# Shaping a nanobody against a DUF1330 protein

The target is a DUF1330 domain-containing protein from Pseudomonadota, possibly just one domain of it.

Target sequence: MPAYMVAEVEFIPGPALDHYRALAGAAIAAHGGTFLVRGQEKTVTEGEHRFRRVIIVAFPSLDAAERWYRSAEYAEALRASGKAMHRTLYLVDGVPP

Starting nanobody: QVQLVESGGGLAKPGGSLRLSCVATGTIDLIPIMGWYRQAPGKDRELVAEILSNGKANYADSVKGRFTISRDDAKNAVYLQMSDLKSEDTAVYYCNIFVLGRRGGVFENYDYWGQGTRVTVSS

Here is the predicted structure of the unmutated complex.
Amino acid sequence: MPAYMVAEVEFIPGPALDHYRALAGAAIAAHGGTFLVRGQEKTVTEGEHRFRRVIIVAFPSLDAAERWYRSAEYAEALRASGKAMHRTLYLVDGVPP
Amino acid sequence: QVQLVESGGGLAKPGGSLRLSCVATGTIDLIPIMGWYRQAPGKDRELVAEILSNGKANYADSVKGRFTISRDDAKNAVYLQMSDLKSEDTAVYYCNIFVLGRRGGVFENYDYWGQGTRVTVSS
């Protein structure tokens, strides 16, 4: 079953963001992730929303997404993310195909 | 809580060698990154070397070819072998680990820092 990483994000321009961007895409690809949304601004139709941009990555499974998040490949980007952005990030199972 | 215990610092002559050690103790799930930073008087703390859990190592340009980082995951330890020491290597060296854990359904991450060990390279 596919699973999704969803992040709502506000980027902080600077060296940490440059470092994150240099590493995050390759780490996602190494674990079978495919970008569906790459930080585009959302159109808010209802409710209050803190962060303007959304990232959505599809993974082959929830286990694959969790392995990505815990991986050595992502670790450098993950550590940089604290200074690179404000975000909420979560993993969720999709529906069966 | 995590505690880092550094050792191996001290006085060296130019061209000499030292080996720094750092052992992490406490409740630790996963340590994706271990490393060494240094801070000379009047300067910002800078990365010296880091090593990922998959064995990939990154070095500052100023130490490439002279310093080697390694880790022992059974002991939660990271080491810095310092060779061909130069006066410019004089600094306080800090052990750093990046820890990834899980509390309930929530992932969390933390950096932990050692107290620092002084390395002095002088004639």

The site is a mostly helical surface where the target's charged E66, R70, E76 and R79 lie among Y69, A72, A75 and L78. Numbering is sequential along each chain, not by an antibody scheme.

All structures and outcomes here are computed, not measured. Each trial makes replacements in the incumbent, the best nanobody so far, and they carry forward only if the variant outperforms it.

## The loops over target R70 and L78

Trial 1. Binder D29 forms a salt bridge with target R70, F98 rests on target L78 and R79, and L100 meets target Y69, R70 and L78. What does D29P/F98L/L100F do?

Prediction: The modelled interface deteriorates. P29 has no stable contact and L98 only grazes the target, although F100 still packs against it. The lost contacts may outweigh a new hydrogen bond from G101's backbone to target R70.

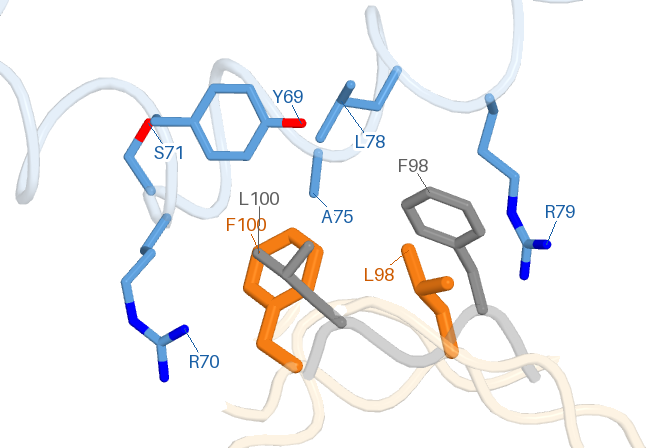
L100F and F98L near target R70, L78 and R79, with old side chains gray, new ones orange and target residues blue. Only one of the repeated predictions is pictured each time, with dashes for its possible hydrogen bonds; the text counts only contacts that most of the models share.

Trial 2. Binder L30 lies against target R70, and F98 against target L78 and R79. How does L30F/F98M fare?

Prediction: It is strongly disfavored by the calculation. Both positions keep their partners, and binder I33 loses target E76, which hardly explains so large an effect.

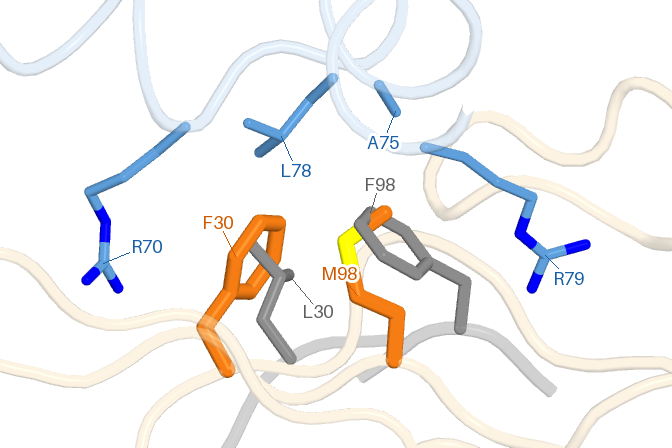
F98M and L30F with target R70, L78 and R79.

Trial 3. Binder L52 touches target E76, while F107 spans target E66, Y69 and R70. What follows from L52N/F107L?

Prediction: The change is computed to be unfavorable. L107 keeps only target Y69, and binder positions 52, 56 and 58 all let go of target E76. Thinner contact on both patches probably contributes.

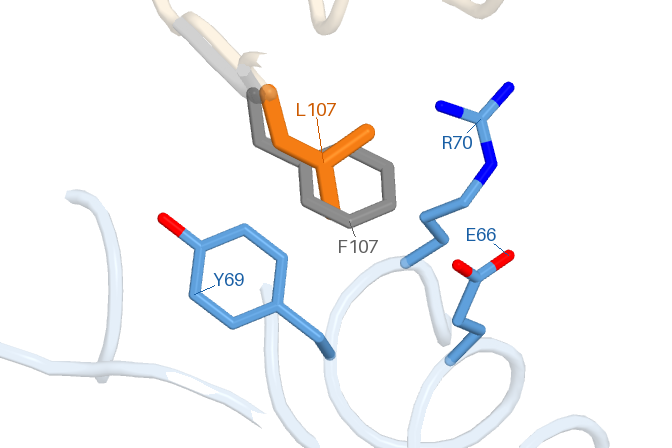
F107L beside target E66, Y69 and R70.

Trial 4. Binder P32 sits on target A75, F98 covers target L78 and R79, and R102 pairs with target E66. What about P32D/F98I/R102Y?

Prediction: The variant is much less likely to bind, by the model. No reliable pose emerges, so contacts cannot explain why.

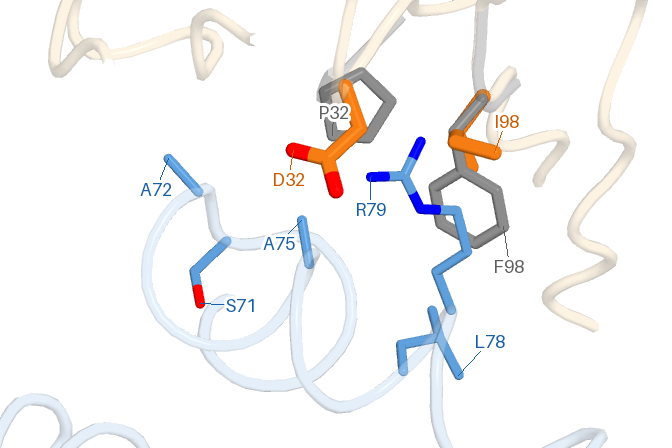
F98I and P32D overlaid on the incumbent's pose, near target A75, L78 and R79.

Trial 5. Binder L30 leans on target R70, and N109 just brushes target Y69 and L78. What does L30K/N109H do?

Prediction: The modelled interface improves, and this variant becomes the incumbent. H109 packs against target L78, which binder L100 releases, while K30 only skims target R70. The histidine ring may cover the leucine better, but neither replacement is tested alone.

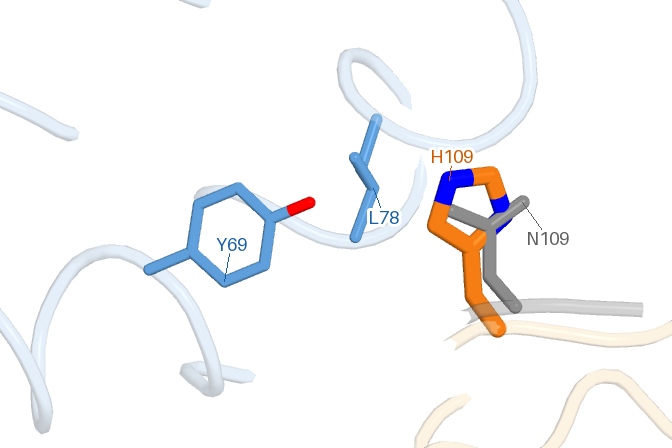
N109H beside target Y69 and L78.

## Around the salt bridges

Trial 6. Binder D29 pairs with target R70, and R102 with target E66. How does D29N/R102Q fare?

Prediction: It is disfavored by the calculation. Both salt bridges vanish, suggesting that a neutral amide cannot stand in for at least one of these charges.

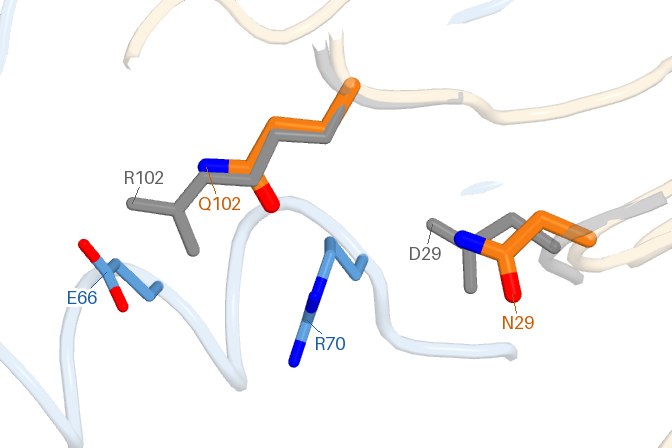
R102Q and D29N with target E66 and R70.

Trial 7. Binder P32 contacts target A75, L100 target R70, and F107 target E66, Y69 and R70. What follows from P32S/L100F/F107V?

Prediction: The modelled interface deteriorates sharply. F100 adds target Y69 and L78, but S32 hardly reaches target A75, and both V107 and R102 lose target E66. Those losses plausibly outweigh the added packing.

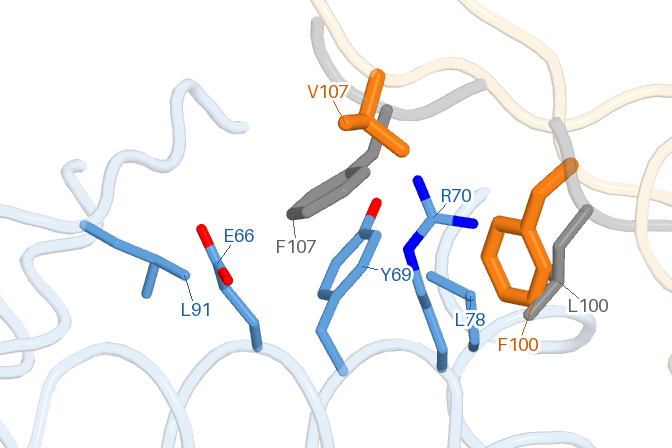
F107V and L100F near target E66, Y69, R70 and L78.

Trial 8. Binder N54 touches target A72, F107 covers target E66, Y69 and R70, and D111 pairs with target R79. What about N54D/F107L/D111S?

Prediction: It is computed to be highly unfavorable. With no dependable pose, blaming the missing ring or the changed charges is conjecture.

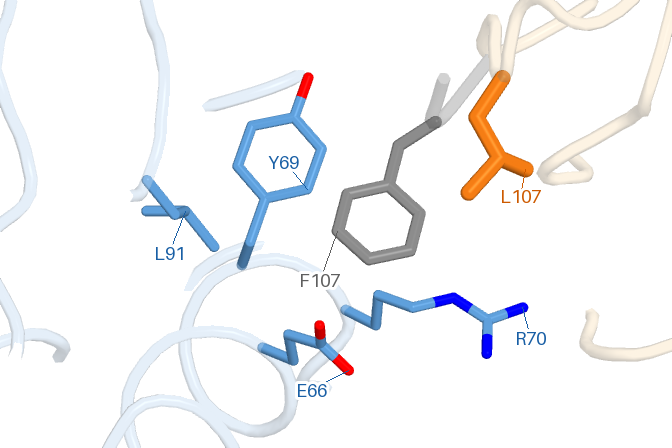
F107L overlaid on the incumbent's pose, near target E66, Y69 and R70.

Trial 9. Binder K30 grazes target R70, P32 rests on target A75, and K56 pairs with target E76. What does K30L/P32R/K56T do?

Prediction: The calculation strongly disfavors it. R32 hydrogen-bonds to the backbone of target R70, but the salt bridges from binder positions 29 and 56 disappear. Leaving target E76 without a positive partner may be costly, as may placing arginine over a small nonpolar spot.

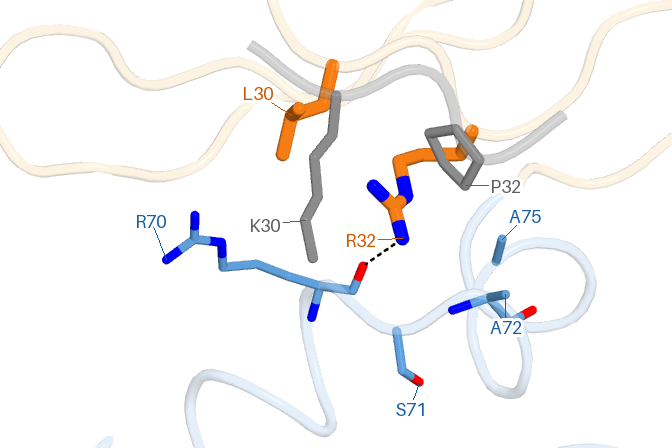
P32R and K30L near target R70 and A75.

Trial 10. Binder L52 lies against target E76, and L100 against target R70. How does L52H/L100Y fare?

Prediction: By the model, binding becomes far less likely. Y100 hydrogen-bonds to the target backbone at Y69 and S71, and H52 keeps target E76, though binder N58 loses its bond there. These contacts do not account for the size of the drop.

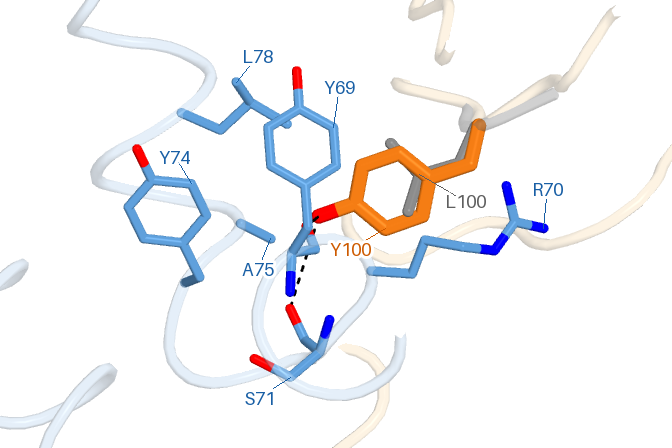
L100Y among target Y69, R70, S71 and L78.

## The helix carrying target E76 and R79

Trial 11. Binder D29 and K56 pair with target R70 and E76 respectively, and F98 covers target L78 and R79. What follows from D29Y/K56S/F98Q?

Prediction: It is heavily disfavored by the calculation. The pose is uncertain, though removing two charges and an aromatic ring together is a plausible cause.

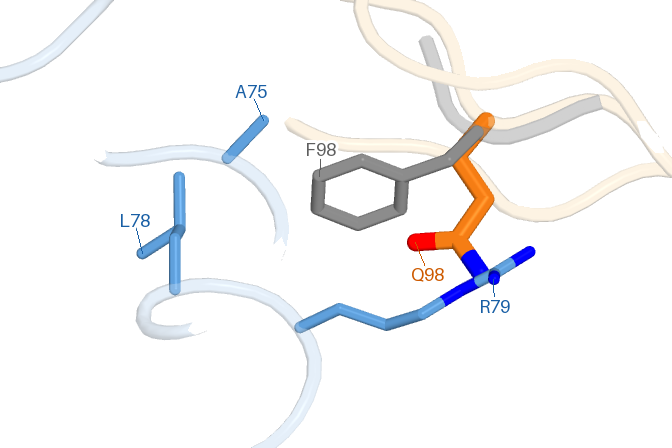
F98Q overlaid on the incumbent's pose, near target A75, L78 and R79.

Trial 12. Binder F98 lies on target L78 and R79, and D111 forms a salt bridge with that arginine. What about F98W/D111Y?

Prediction: The pair is computed to be very unfavorable, and no trustworthy pose results. Two bulkier side chains might crowd target R79 while depriving it of a negative partner.

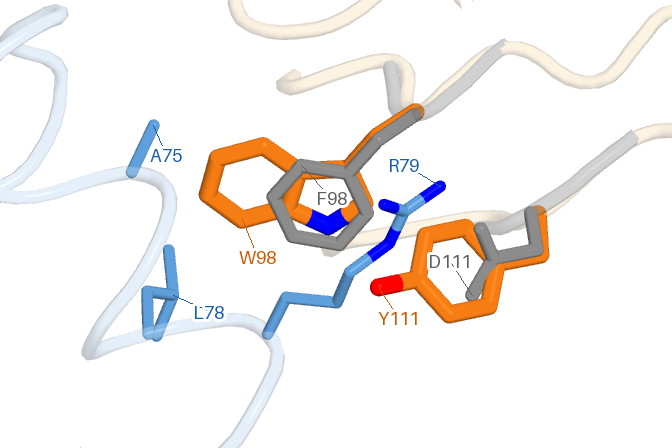
F98W and D111Y overlaid on the incumbent's pose, near target L78 and R79.

Trial 13. Binder L52 touches target E76, F98 target L78 and R79, and H109 target L78. What does L52V/F98D/H109V do?

Prediction: The model finds binding much less likely and cannot place the nanobody reliably. Stripping both rings from around target L78 may contribute.

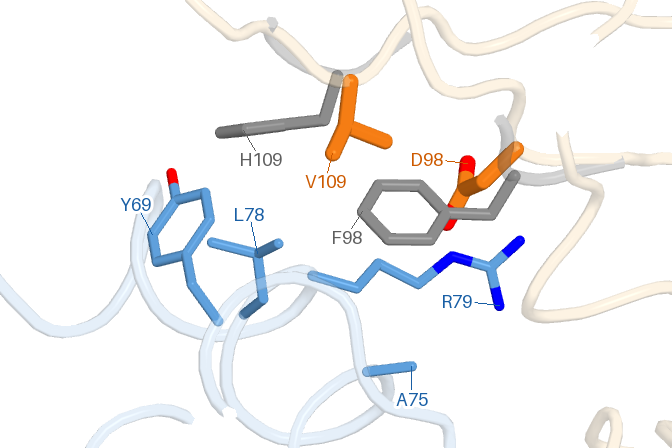
H109V and F98D overlaid on the incumbent's pose, near target L78 and R79.

Trial 14. Binder D29 pairs with target R70, L52 rests on target E76, and R102 pairs with target E66. How does D29N/L52Y/R102L fare?

Prediction: The modelled interface deteriorates greatly. Y52 hydrogen-bonds to target E76, but binder I33, K56 and N58 lose that residue, perhaps displaced by the ring. Neither N29 nor L102 can keep a salt bridge.

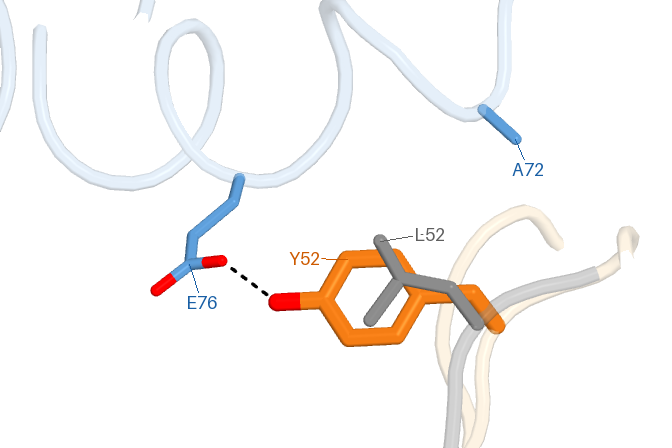
L52Y beside target A72 and E76.

## The acidic residues, target E66 and E76

Trial 15. Binder I33 meets target A75, E76 and R79, F98 target L78 and R79, and F107 target E66, Y69 and R70. What follows from I33L/F98Y/F107D?

Prediction: The calculation strongly disfavors it and gives no settled pose. Repulsion between D107 and target E66 is one possible reason.

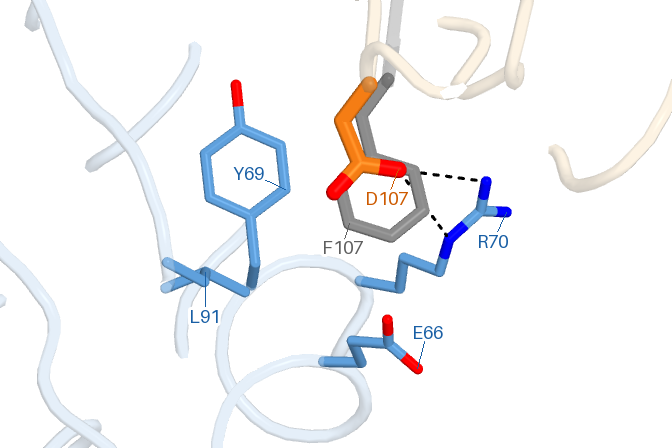
F107D overlaid on the incumbent's pose, near target E66, Y69 and R70.

Trial 16. Binder S53 brushes target A72, L100 touches target R70, and R102 pairs with target E66. What about S53A/L100F/R102E?

Prediction: It is computed to be highly unfavorable. F100 packs more widely, but the salt bridges to target E66 and R70 are gone. Reversing the charge that faces target E66 probably contributes.

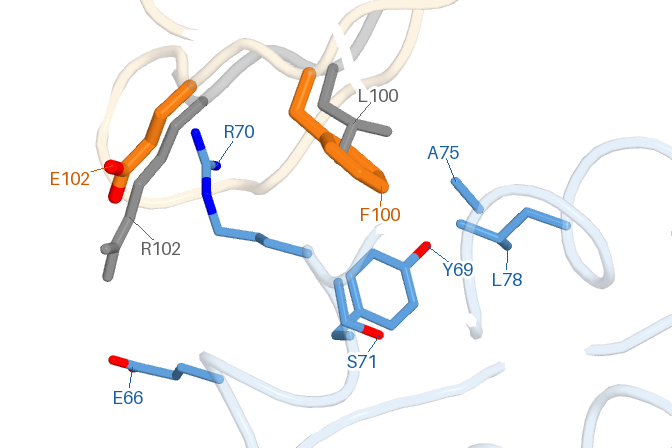
L100F and R102E near target E66, Y69, R70 and L78.

Trial 17. Binder P32 sits on target A75, R102 pairs with target E66, and F107 spans target E66, Y69 and R70. What does P32L/R102K/F107Y do?

Prediction: It is favored by the calculation and becomes the incumbent. All three positions keep their contacts, and Y107 adds a hydrogen bond to target E66. Binder Y37 bonds to target R79 and L100 regains target Y69, although D29 loses its salt bridge. Keeping the charge and ring while adding a hydroxyl may help, but the credit cannot be divided.

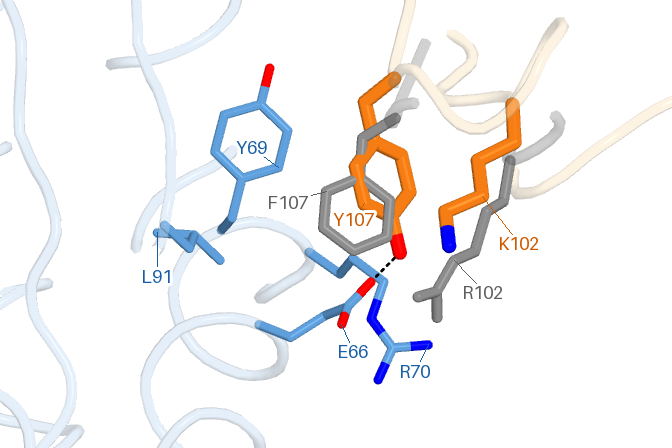
F107Y and R102K with target E66, Y69 and R70.

Trial 18. Binder N58 hydrogen-bonds to target E76, while G101 and E108 make no lasting target contact. How does N58K/G101I/E108S fare?

Prediction: The modelled interface improves, giving a new incumbent. K58 takes over the salt bridge to target E76 from binder K56, and K30 and L32 settle against target R70. Binder Y37 loses target R79, and L52 leaves target E76. The new charge pair may be better placed, though I101 and S108, still without stable contacts, could act indirectly.

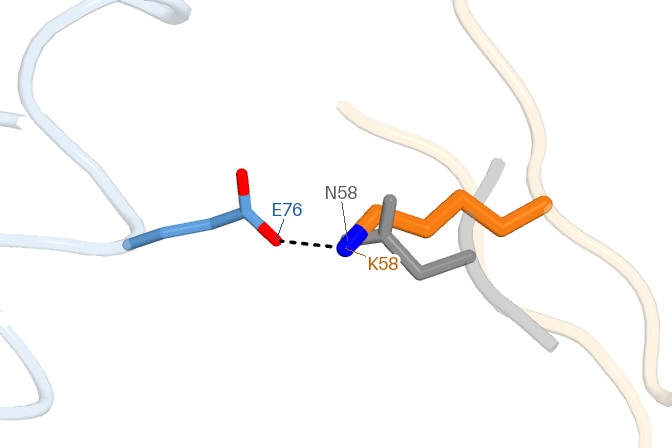
N58K beside target E76.

## The whole interface

The best design carries L30K/P32L/N58K/G101I/R102K/F107Y/E108S/N109H and is strongly favored over the start by the calculation.

Final nanobody: QVQLVESGGGLAKPGGSLRLSCVATGTIDKILIMGWYRQAPGKDRELVAEILSNGKAKYADSVKGRFTISRDDAKNAVYLQMSDLKSEDTAVYYCNIFVLIKRGGVYSHYDYWGQGTRVTVSS

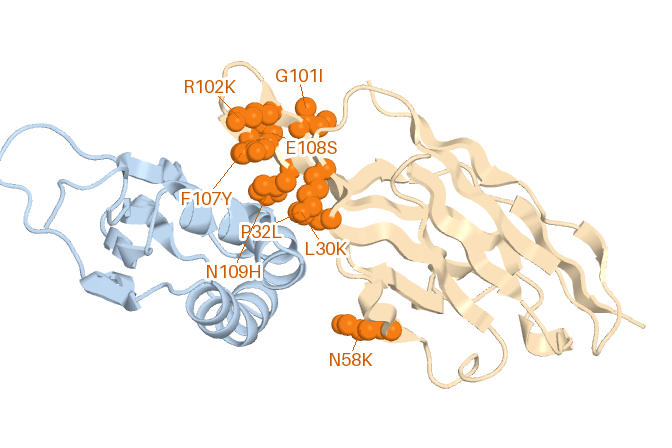
The final complex, with the target pale blue, the binder pale orange and side chains that differ from the start as orange spheres.

The predictions favor complementary charges: positive side chains at binder 102 for target E66 and at 58 or 56 for target E76, with acidic E50 and D111 and polar N96 around target R79. The salt bridge from binder D29 appears dispensable.

For packing, they favor an aromatic ring at binder 107 over target Y69 and R70, where the final tyrosine also hydrogen-bonds to target E66 and R70. Binder F98 and H109 cover target L78, aliphatic L32 and I33 cover target A75, and L100 lies on target Y69 and R70. Binder K30 bonds to the backbone of target R70 despite their like charges.

The predictions argue against replacing binder F98, L52 or D111, putting a ring at 100, removing the ring at 107, making 32 polar or charged, and losing the positive charge at 102. Each warning rests on combined replacements, so it describes a pattern and not an isolated effect.